# Mutating a nanobody against a RimJ/RimL family N-acetyltransferase

The target was a RimJ/RimL family protein N-acetyltransferase from Actinomycetes.

Target sequence: MDSAVLRRWRHDDLAEVHGVVTEALPHLRPWMPWAAGDYPLDVAAEFLDLCDRNWRSGDAYTYAITVDGAIAGCISLERRIGPGGLEIGYWLHPDHTGRGLATTSTAALIDEAFALPGIDRVEIWHDAANTASQGVPQRLGFTCVDRRSATRGPKNSGDDGIDVIWRLSRPPQQ

Starting nanobody, numbered sequentially along the chain: EVQLVESGGGLVQAGGSLRLSCVASGITFGLFFMAWYRQPPGNERDWVATILGKSTYYADSVKGRFTVSRDNAKNTLYLQMNSLEPEDTATYYCWDDLYLIWGQGTLVTVSS

The predicted pose of the binder on its target:
């Protein structure tokens, strides 16, 4: 299992993230609305600016996933599931899938989430057609709390249109 | 609470123009990835246009006729619709990727 190091995105990541995302676009398009079109350098620059702004506001805490100092993907805590909750989302470059990086990165973000004041749960959402994604919450002890018609976003080309929702609550004794 | 509110819809003759607005409220900083969708009567929502940073993308059916733009100081997304056709009749929705929310929609009716 590869060892991942999570760090905040930096503005000097621009050329690397642009290259990594561009290579990954065909594999991301079925699941990610932002991957449907091109990903020019200006878009990569604005992504890096957005990461800083969201960190300051608390709307999202977005990390680069690195392996041996190289960008392998992205993982975030996003404040969009109501009070007390953070949603975990990620993507990996296809060369880094199947090696446990999503699981280890998610475990690290669970610890970060529960260190924040007022956070009592984390969730992972995926489309039912994306069966590979369920392994991460299963291995980390999440409970599947709902399956419902997807209403939060456009239907991506890989989607069935059913959201599967996994939840992990803050451990008791806190 | 973050909300998106569309406006500017209405009845217009074929060949006419409308400008739709989508105002985002409850936002601390400007948005990055937003899009317009439309739902013709009795059909699914169809993608119309996207703004991703400064980049814009359009469905083939609207290229050259529609323009998406954004004013970050006002947290407002716009859709300028020119040379409207009866097939453009739909409820138009604004969508935001960060918060995964839709607006309530604004109805555009294009009569022949």
């Amino acid at each position: 299992m590869d060892s991942a190091v999570l760090r905040r995105w930096r503005h000097d990541d621009l050329a690397e993230v642009h290259g990594v995302v561009t290579e990954a676009l065909p594999h991301l398009r079925p699941w990610m609305p932002w991957a449907a079109g091109d990903y020019p350098l200006d878009v990569a620059a604005e992504f890096l600016d957005l990461c800083d702004r969201n960190w300051r506001s608390g709307d999202a805490y977005t990390y680069a996933i690195t392996v041996d100092g190289a960008i392998a993907g992205c993982i975030s805590l996003e404040r969009r599931i109501g009070p007390g909750g953070l949603e975990i989302g990620y993507w990996l470059h296809p060369d880094h899938t199947g090696r446990g990086l999503a699981t280890t990165s998610t475990a690290a973000l669970i610890d970060e989430a529960f260190a924040l004041p007022g956070i009592d749960r984390v969730e992972i959402w995926h489309d039912a057609a994306n069966t590979a994604s369920q392994g991460v919450p299963q291995r980390l002890g999440f409970t599947c709390v709902d399956r419902r018609s997807a209403t939060r976003g456009p239907k991506n080309s890989g989607d069935d249109g059913i959201d599967v929702i996994w939840r992990l609550s803050r451990p008791p004794q806190q | 609470e973050v909300q998106l509110v569309e406006s500017g819809g209405g009845l217009v003759q074929a060949g006419g123009s409308l400008r739709l607005s989508c105002v985002a409220s409850g936002i601390t900083f400007g948005l990055f990835f937003m899009a317009w969708y439309r739902q013709p009567p009795g059909n699914e929502r169809d993608w119309v246009a996207t703004i991703l940073g400064k980049s814009t993308y359009y469905a083939d059916s609207v290229k050259g006729r529609f323009t998406v733009s954004r004013d970050n100081a006002k947290n407002t997304l716009y859709l300028q619709m020119n040379s409207l056709e009866p097939e453009d009749t739909a409820t138009y929705y604004c969508w935001d990727d960060l918060y995964l929310i839709w607006g309530q929609g604004t109805l555009v009716t294009v009569s022949s």

All structures and binding outcomes described here were computational predictions, and none was measured.

## Round 1: p.Leu100Ile

Leu100, in the nanobody's CDR3, lay against target residues Arg80 and Arg152. When it was replaced by isoleucine, predicted binding was weaker, and the starting design remained the baseline. The variant could not be placed reliably on the target, so its contacts were unknown. Isoleucine branches closer to the backbone than leucine, a shape that may have fitted less well along the two arginine side chains.

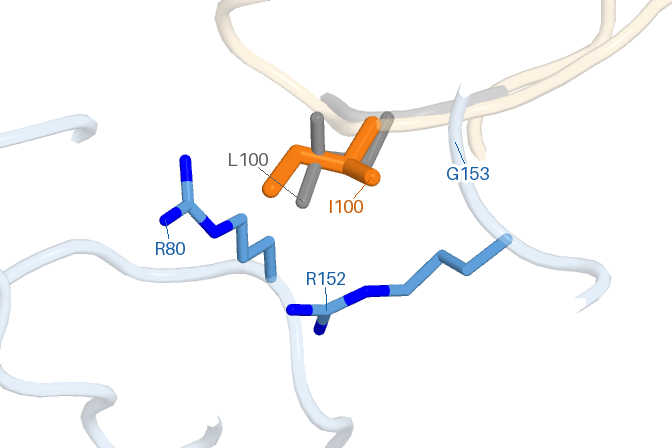
The p.Leu100Ile site, with the old side chain in gray, the new one in orange, and target residues Arg80, Arg152 and Gly153 in blue. Throughout, dashed lines are the polar contacts of just the one model drawn; the text goes by what most predictions agree on, which may be fewer bonds.

## Round 2: p.Phe33Tyr

This mutation added a hydroxyl to Phe33 of CDR1, whose ring rested on the target's Pro33 and Trp34. Computed binding went up, and the variant became the baseline. Tyrosine kept both contacts and formed a hydrogen bond to the backbone of target Pro33. The gain plausibly came from adding a polar interaction while preserving the aromatic packing.

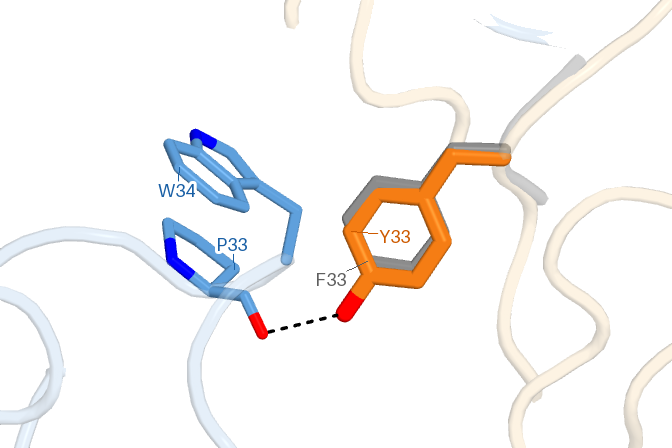
The nanobody's p.Phe33Tyr mutation beside target residues Pro33 and Trp34.

## Round 3: p.Trp95Met

Trp95 of CDR3 contacted the target's Pro33, Gly153 and Pro154 and hydrogen-bonded to the backbone of its Arg152. Methionine in this position was predicted to be strongly deleterious and was not kept. Modelling gave no dependable arrangement of the complex. A flexible thioether has neither the broad face nor the NH donor of an indole, so the mutation probably removed an anchor.

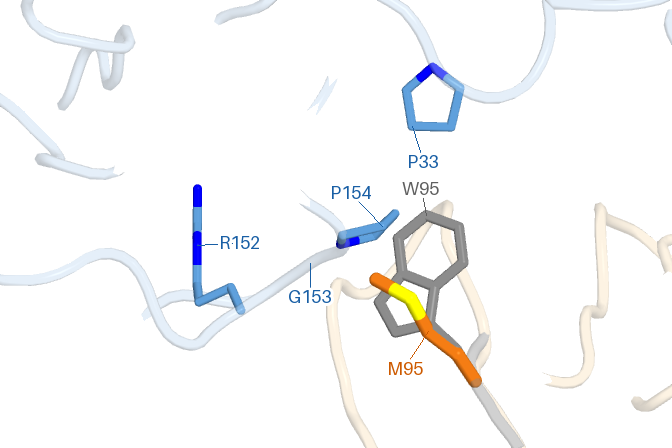
The p.Trp95Met variant laid onto the baseline's pose, with target residues Pro33, Arg152, Gly153 and Pro154.

## Round 4: p.Leu98Trp

Tryptophan replaced Leu98, a CDR3 residue that hydrogen-bonded to target Arg80 through its own backbone. The mutation was predicted to be neutral, and the baseline kept leucine.

The backbone bond persisted, and the indole reached the target's Phe47, Leu50 and Asn54. Elsewhere, the backbone of nanobody Lys54 bonded to target Asp42 and nanobody Arg70 formed a salt bridge with target Glu46, while nanobody Tyr99 lost its hydrogen bond to target Asp59. The added contacts brought no net benefit, for reasons the model left unclear.

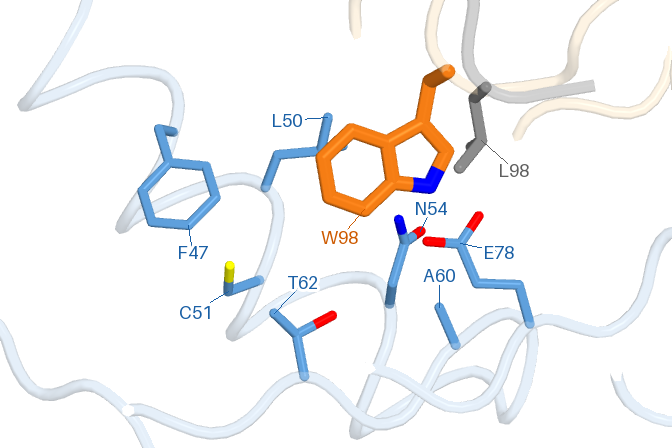
The p.Leu98Trp site with surrounding target residues, including Phe47, Leu50 and Asn54.

## Round 5: p.Tyr57Pro

In CDR2, Tyr57 sat against target Gly37 and hydrogen-bonded to the backbone of target Asp38. Exchanging it for proline left computed binding about the same, and the baseline stood. Proline made no consistent contact with the target, and nanobody Phe29 lost its packing against target Arg53. These interactions therefore appeared to contribute little in this background.

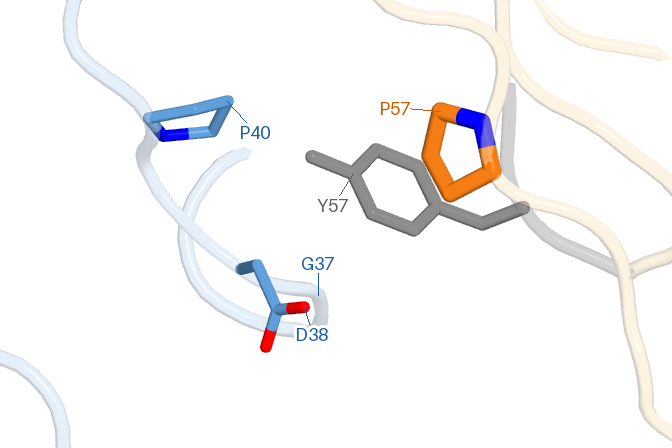
The p.Tyr57Pro mutation near target residues Gly37, Asp38 and Pro40.

## Round 6: p.Trp95Gln

Glutamine was substituted for nanobody Trp95, which met the target's Pro33, Gly153 and Pro154 and bonded to its Arg152 backbone. Predicted binding was far weaker, so tryptophan stayed. As with methionine, no trustworthy binding geometry emerged. Neither a hydrophobic chain nor a hydrogen-bonding amide had been an adequate substitute, suggesting that this proline-lined surface needed the large, flat ring itself.

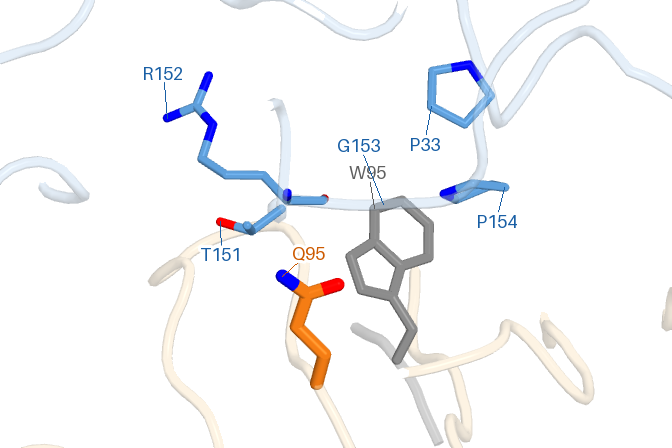
The p.Trp95Gln site with the target's Pro33 and its loop from Thr151 to Pro154.

## Round 7: p.Tyr57Phe

This mutation removed the hydroxyl from nanobody Tyr57, which touched target Gly37 and bonded to the backbone of target Asp38. The variant matched the baseline in silico and was not carried forward. Phenylalanine leaned on Asp38 without the hydrogen bond. Together with the proline result, this suggested a tolerant position.

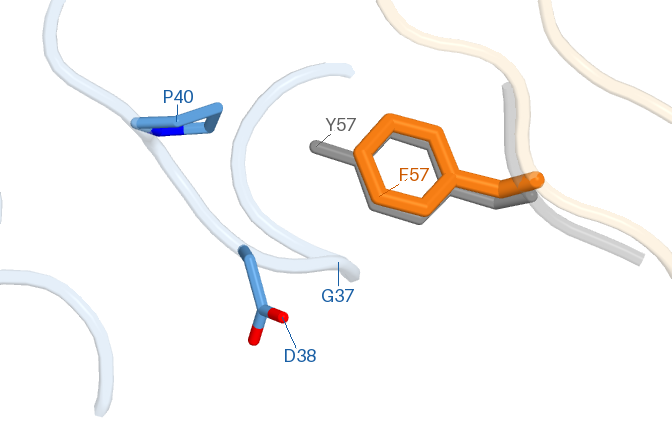
The p.Tyr57Phe mutation alongside target residues Gly37, Asp38 and Pro40.

## Round 8: p.Lys54Gln

Lys54 of CDR2, whose backbone hydrogen-bonded to target Glu46, was changed to glutamine. Predicted binding was essentially unchanged, and lysine was retained. Glutamine made its own hydrogen bond to Glu46, which also gained a salt bridge from nanobody Arg70. These interactions may have offset the removal of a positive charge near an acidic stretch of target helix.

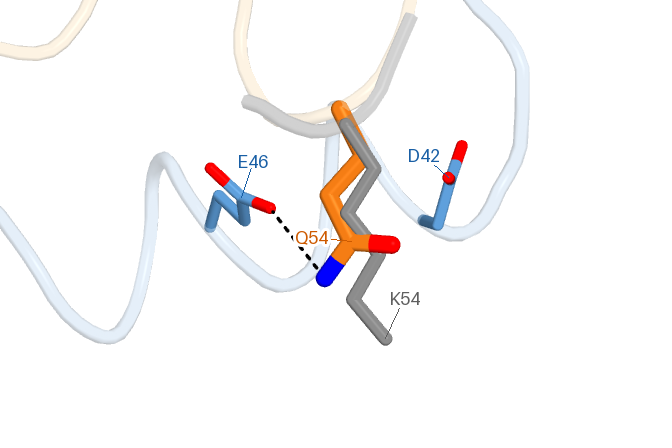
The p.Lys54Gln site with target residues Asp42 and Glu46.

## Round 9: p.Leu100Ile

Isoleucine again replaced nanobody Leu100 next to target Arg80 and Arg152, this time in the design carrying Tyr33. The variant underperformed in silico and was set aside. Here the complex could be modelled, and isoleucine touched the same two arginines. The contacts thus did not explain the loss, although its recurrence in a second background pointed to a preference for leucine's shape.

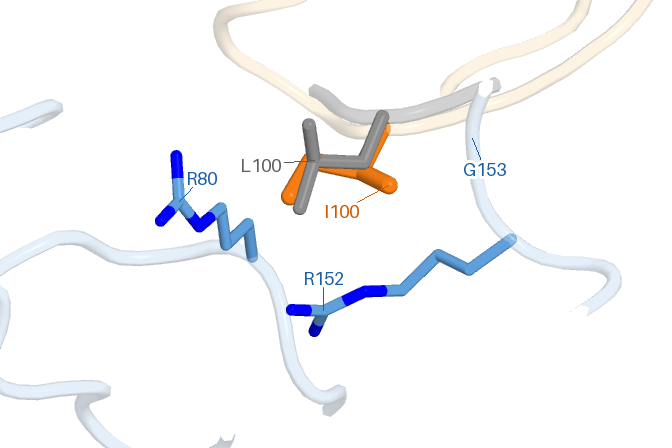
The p.Leu100Ile mutation beside target residues Arg80, Arg152 and Gly153.

## Round 10: p.Tyr99Gln

Tyr99 of CDR3 formed a hydrogen bond with target Asp59. Its replacement by glutamine was predicted to be neutral, leaving the baseline as it was. Glutamine lacked that bond and only grazed the target's Arg79 and Arg80, which implied that the link to Asp59 was dispensable.

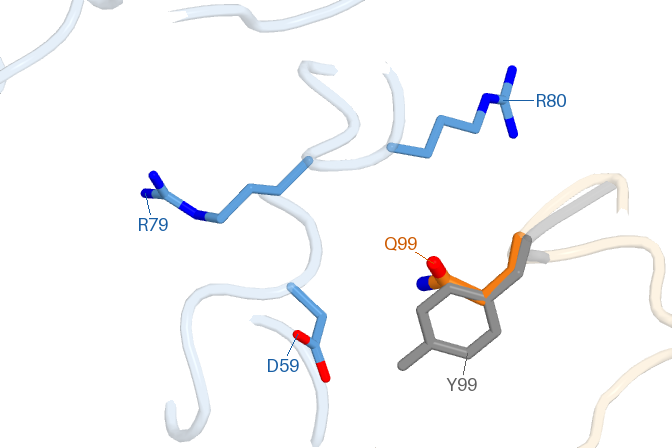
The p.Tyr99Gln site with target residues Asp59, Arg79 and Arg80.

## Round 11: p.Tyr33Phe + p.Tyr99Asn

Two nanobody tyrosines changed together. Tyr33, which rested on target Pro33 and Trp34 and bonded to the proline's backbone, reverted to phenylalanine, while Tyr99, the partner of target Asp59, became asparagine. Computed binding went down sharply, and neither mutation was kept.

The position of the variant on the target was too uncertain to assign contacts. Round 2 suggested that the reversion carried some cost, but asparagine was never tested alone, so the loss could not be divided between them.

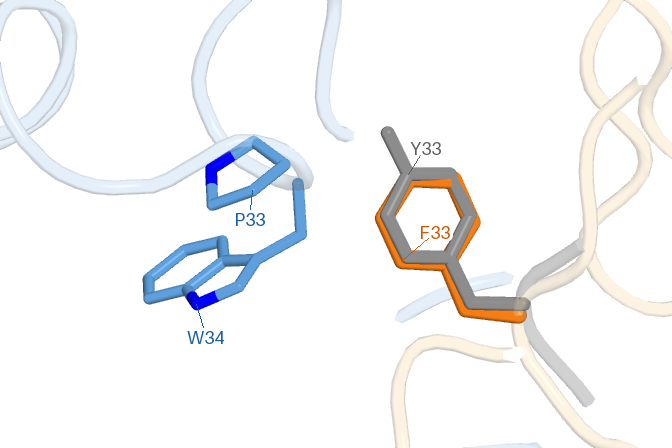
The nanobody's p.Tyr33Phe mutation with target residues Pro33 and Trp34.

## Round 12: p.Tyr99Val

Valine took the place of nanobody Tyr99, which hydrogen-bonded to target Asp59. The mutation was predicted to be deleterious, and tyrosine remained. Valine made only glancing contact with target Arg80, and nanobody Phe29 no longer lay against target Arg53.

Both the Asp59 bond and the Arg53 contact had been lost without penalty in earlier rounds, so neither readily explained the result. Unlike tyrosine and glutamine, valine is β-branched, and it may have disturbed the conformation of CDR3.

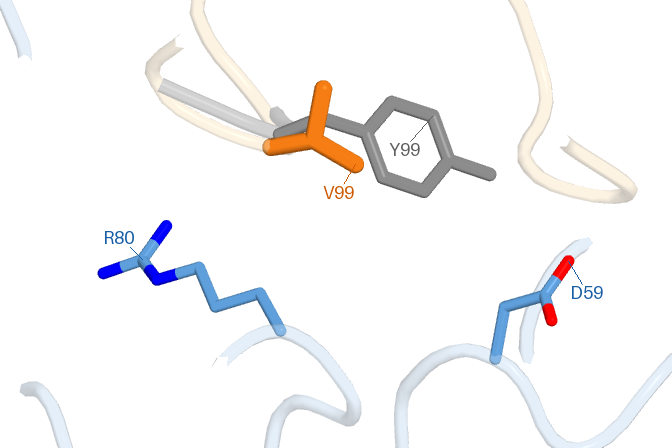
The p.Tyr99Val site near target residues Asp59 and Arg80.

## Round 13: p.Leu98Gln

Nanobody Leu98, which engaged target Arg80 through a backbone hydrogen bond, was mutated to glutamine. Predicted binding was stronger, and Gln98 joined Tyr33 in the baseline. The backbone bond survived, and the new amide hydrogen-bonded to target Asn54. Tryptophan had reached that same residue without benefit, so this site seemed to reward a polar partner more than added bulk.

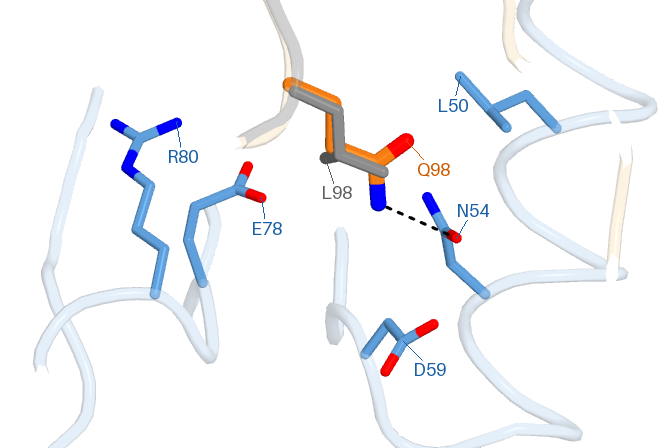
The p.Leu98Gln mutation among target residues Leu50, Asn54, Asp59, Glu78 and Arg80.

## Round 14: p.Phe32Trp + p.Ser55Arg

Phe32 of CDR1, which lay along a target helix at Val43, Glu46, Phe47 and Leu50, became tryptophan. Ser55 of CDR2, which only brushed the target's Pro40, Asp42 and Val43, became arginine. The pair outperformed the baseline in silico, and both were carried forward.

Trp32 covered the same helix residues with a larger ring. Arg55 lay against target Pro40 and Asp42 and formed a salt bridge with the latter, while nanobody Tyr57 gained a hydrogen bond to target Asp38. Fuller packing and charge complementarity were both plausible contributors, but neither mutation was tested separately.

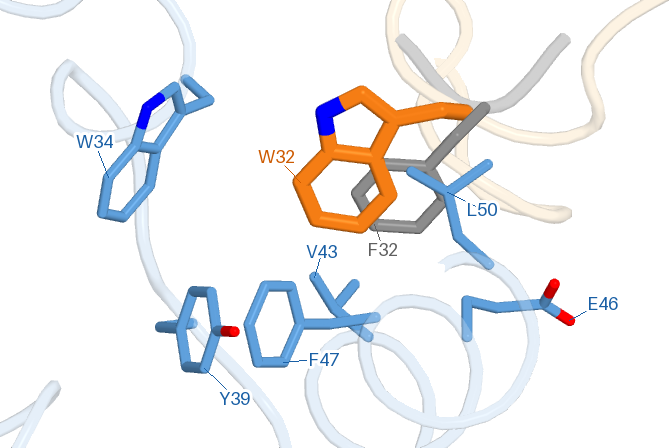
The p.Phe32Trp site with target residues Trp34, Tyr39, Val43, Glu46, Phe47 and Leu50.

## Round 15: p.Asp97Tyr

Asp97 of CDR3 made marginal contact with the target's Pro33, Trp34 and Arg80. With tyrosine there, computed binding went up, giving a new baseline.

The ring settled against target Pro33 and Trp34, and the residue hydrogen-bonded to Trp34. In CDR1, the Gly30 backbone gained a bond to target Arg53, while Trp32 reached target Tyr39 and bonded to the backbone of target Val43. An aromatic ring probably suited the largely nonpolar proline and tryptophan better than a carboxylate did, and may also have helped seat CDR1.

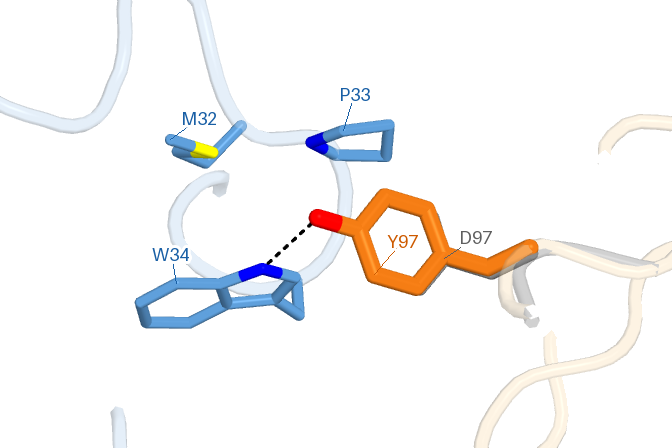
The p.Asp97Tyr mutation beside target residues Met32, Pro33 and Trp34.

## Round 16: p.Gln98Phe

Phenylalanine replaced nanobody Gln98, which bonded to target Asn54 through its side chain and to target Arg80 through its backbone. Predicted binding was weaker, so glutamine was kept. The backbone bond remained, the ring contacted the target's Asn54, Ala60 and Glu78, and nanobody Thr28 met target Ser57. This extra packing apparently failed to compensate for the lost Asn54 hydrogen bond in a partly polar site.

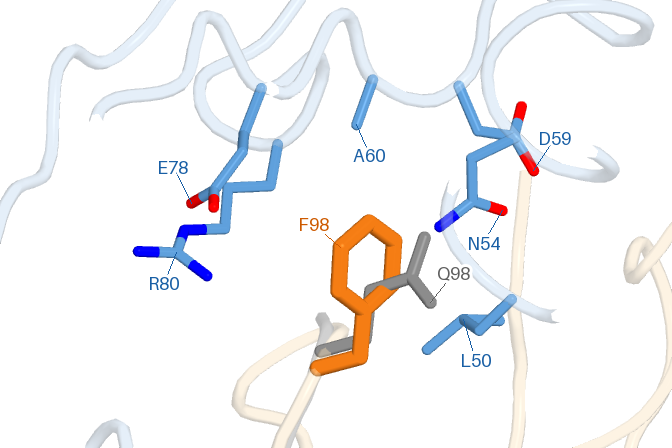
The p.Gln98Phe site with nearby target residues, including Asn54, Ala60, Glu78 and Arg80.

## The final design and what the predictions favored

The best design arose in round 15 and carried p.Phe32Trp + p.Phe33Tyr + p.Ser55Arg + p.Asp97Tyr + p.Leu98Gln. Its predicted binding was far stronger than that of the starting nanobody, and its interface was modelled with confidence.

Final sequence: EVQLVESGGGLVQAGGSLRLSCVASGITFGLWYMAWYRQPPGNERDWVATILGKRTYYADSVKGRFTVSRDNAKNTLYLQMNSLEPEDTATYYCWDYQYLIWGQGTLVTVSS

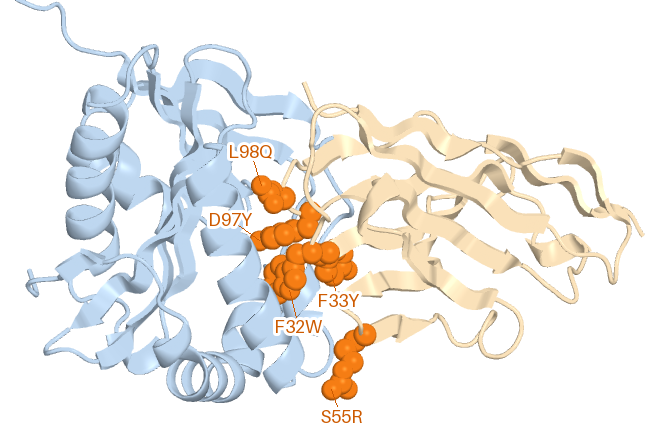
The whole final complex, with the target in pale blue, the nanobody in pale orange, and side chains that differ from the start as orange spheres.

The predictions favored aromatic side chains around the target's Pro33 and Trp34. Nanobody Trp95, which spanned target Pro33 and the loop from Arg152 to Pro154, was the most sensitive position tested singly. The framework's Tyr37 and Trp102 also met that loop but were never varied. Tyrosine was preferred at nanobody positions 33 and 97, although the hydrogen bond first seen for Tyr33 was absent from the final model.

Elsewhere on the nanobody, the predictions favored glutamine at 98 to pair with target Asn54, and leucine at 100 against target Arg80 and Arg152. Trp32 on the target helix and Arg55 opposite target Asp42 were supported only as a pair. Nanobody positions 54 and 57 tolerated the substitutions tried.

The changes to avoid, by these predictions, were smaller, flexible side chains at nanobody position 95, β-branched ones at 99 or 100, and a nonpolar ring in place of Gln98. Additional contacts alone did not ensure stronger predicted binding, which tended to follow when the side chain's chemistry matched the target surface it faced.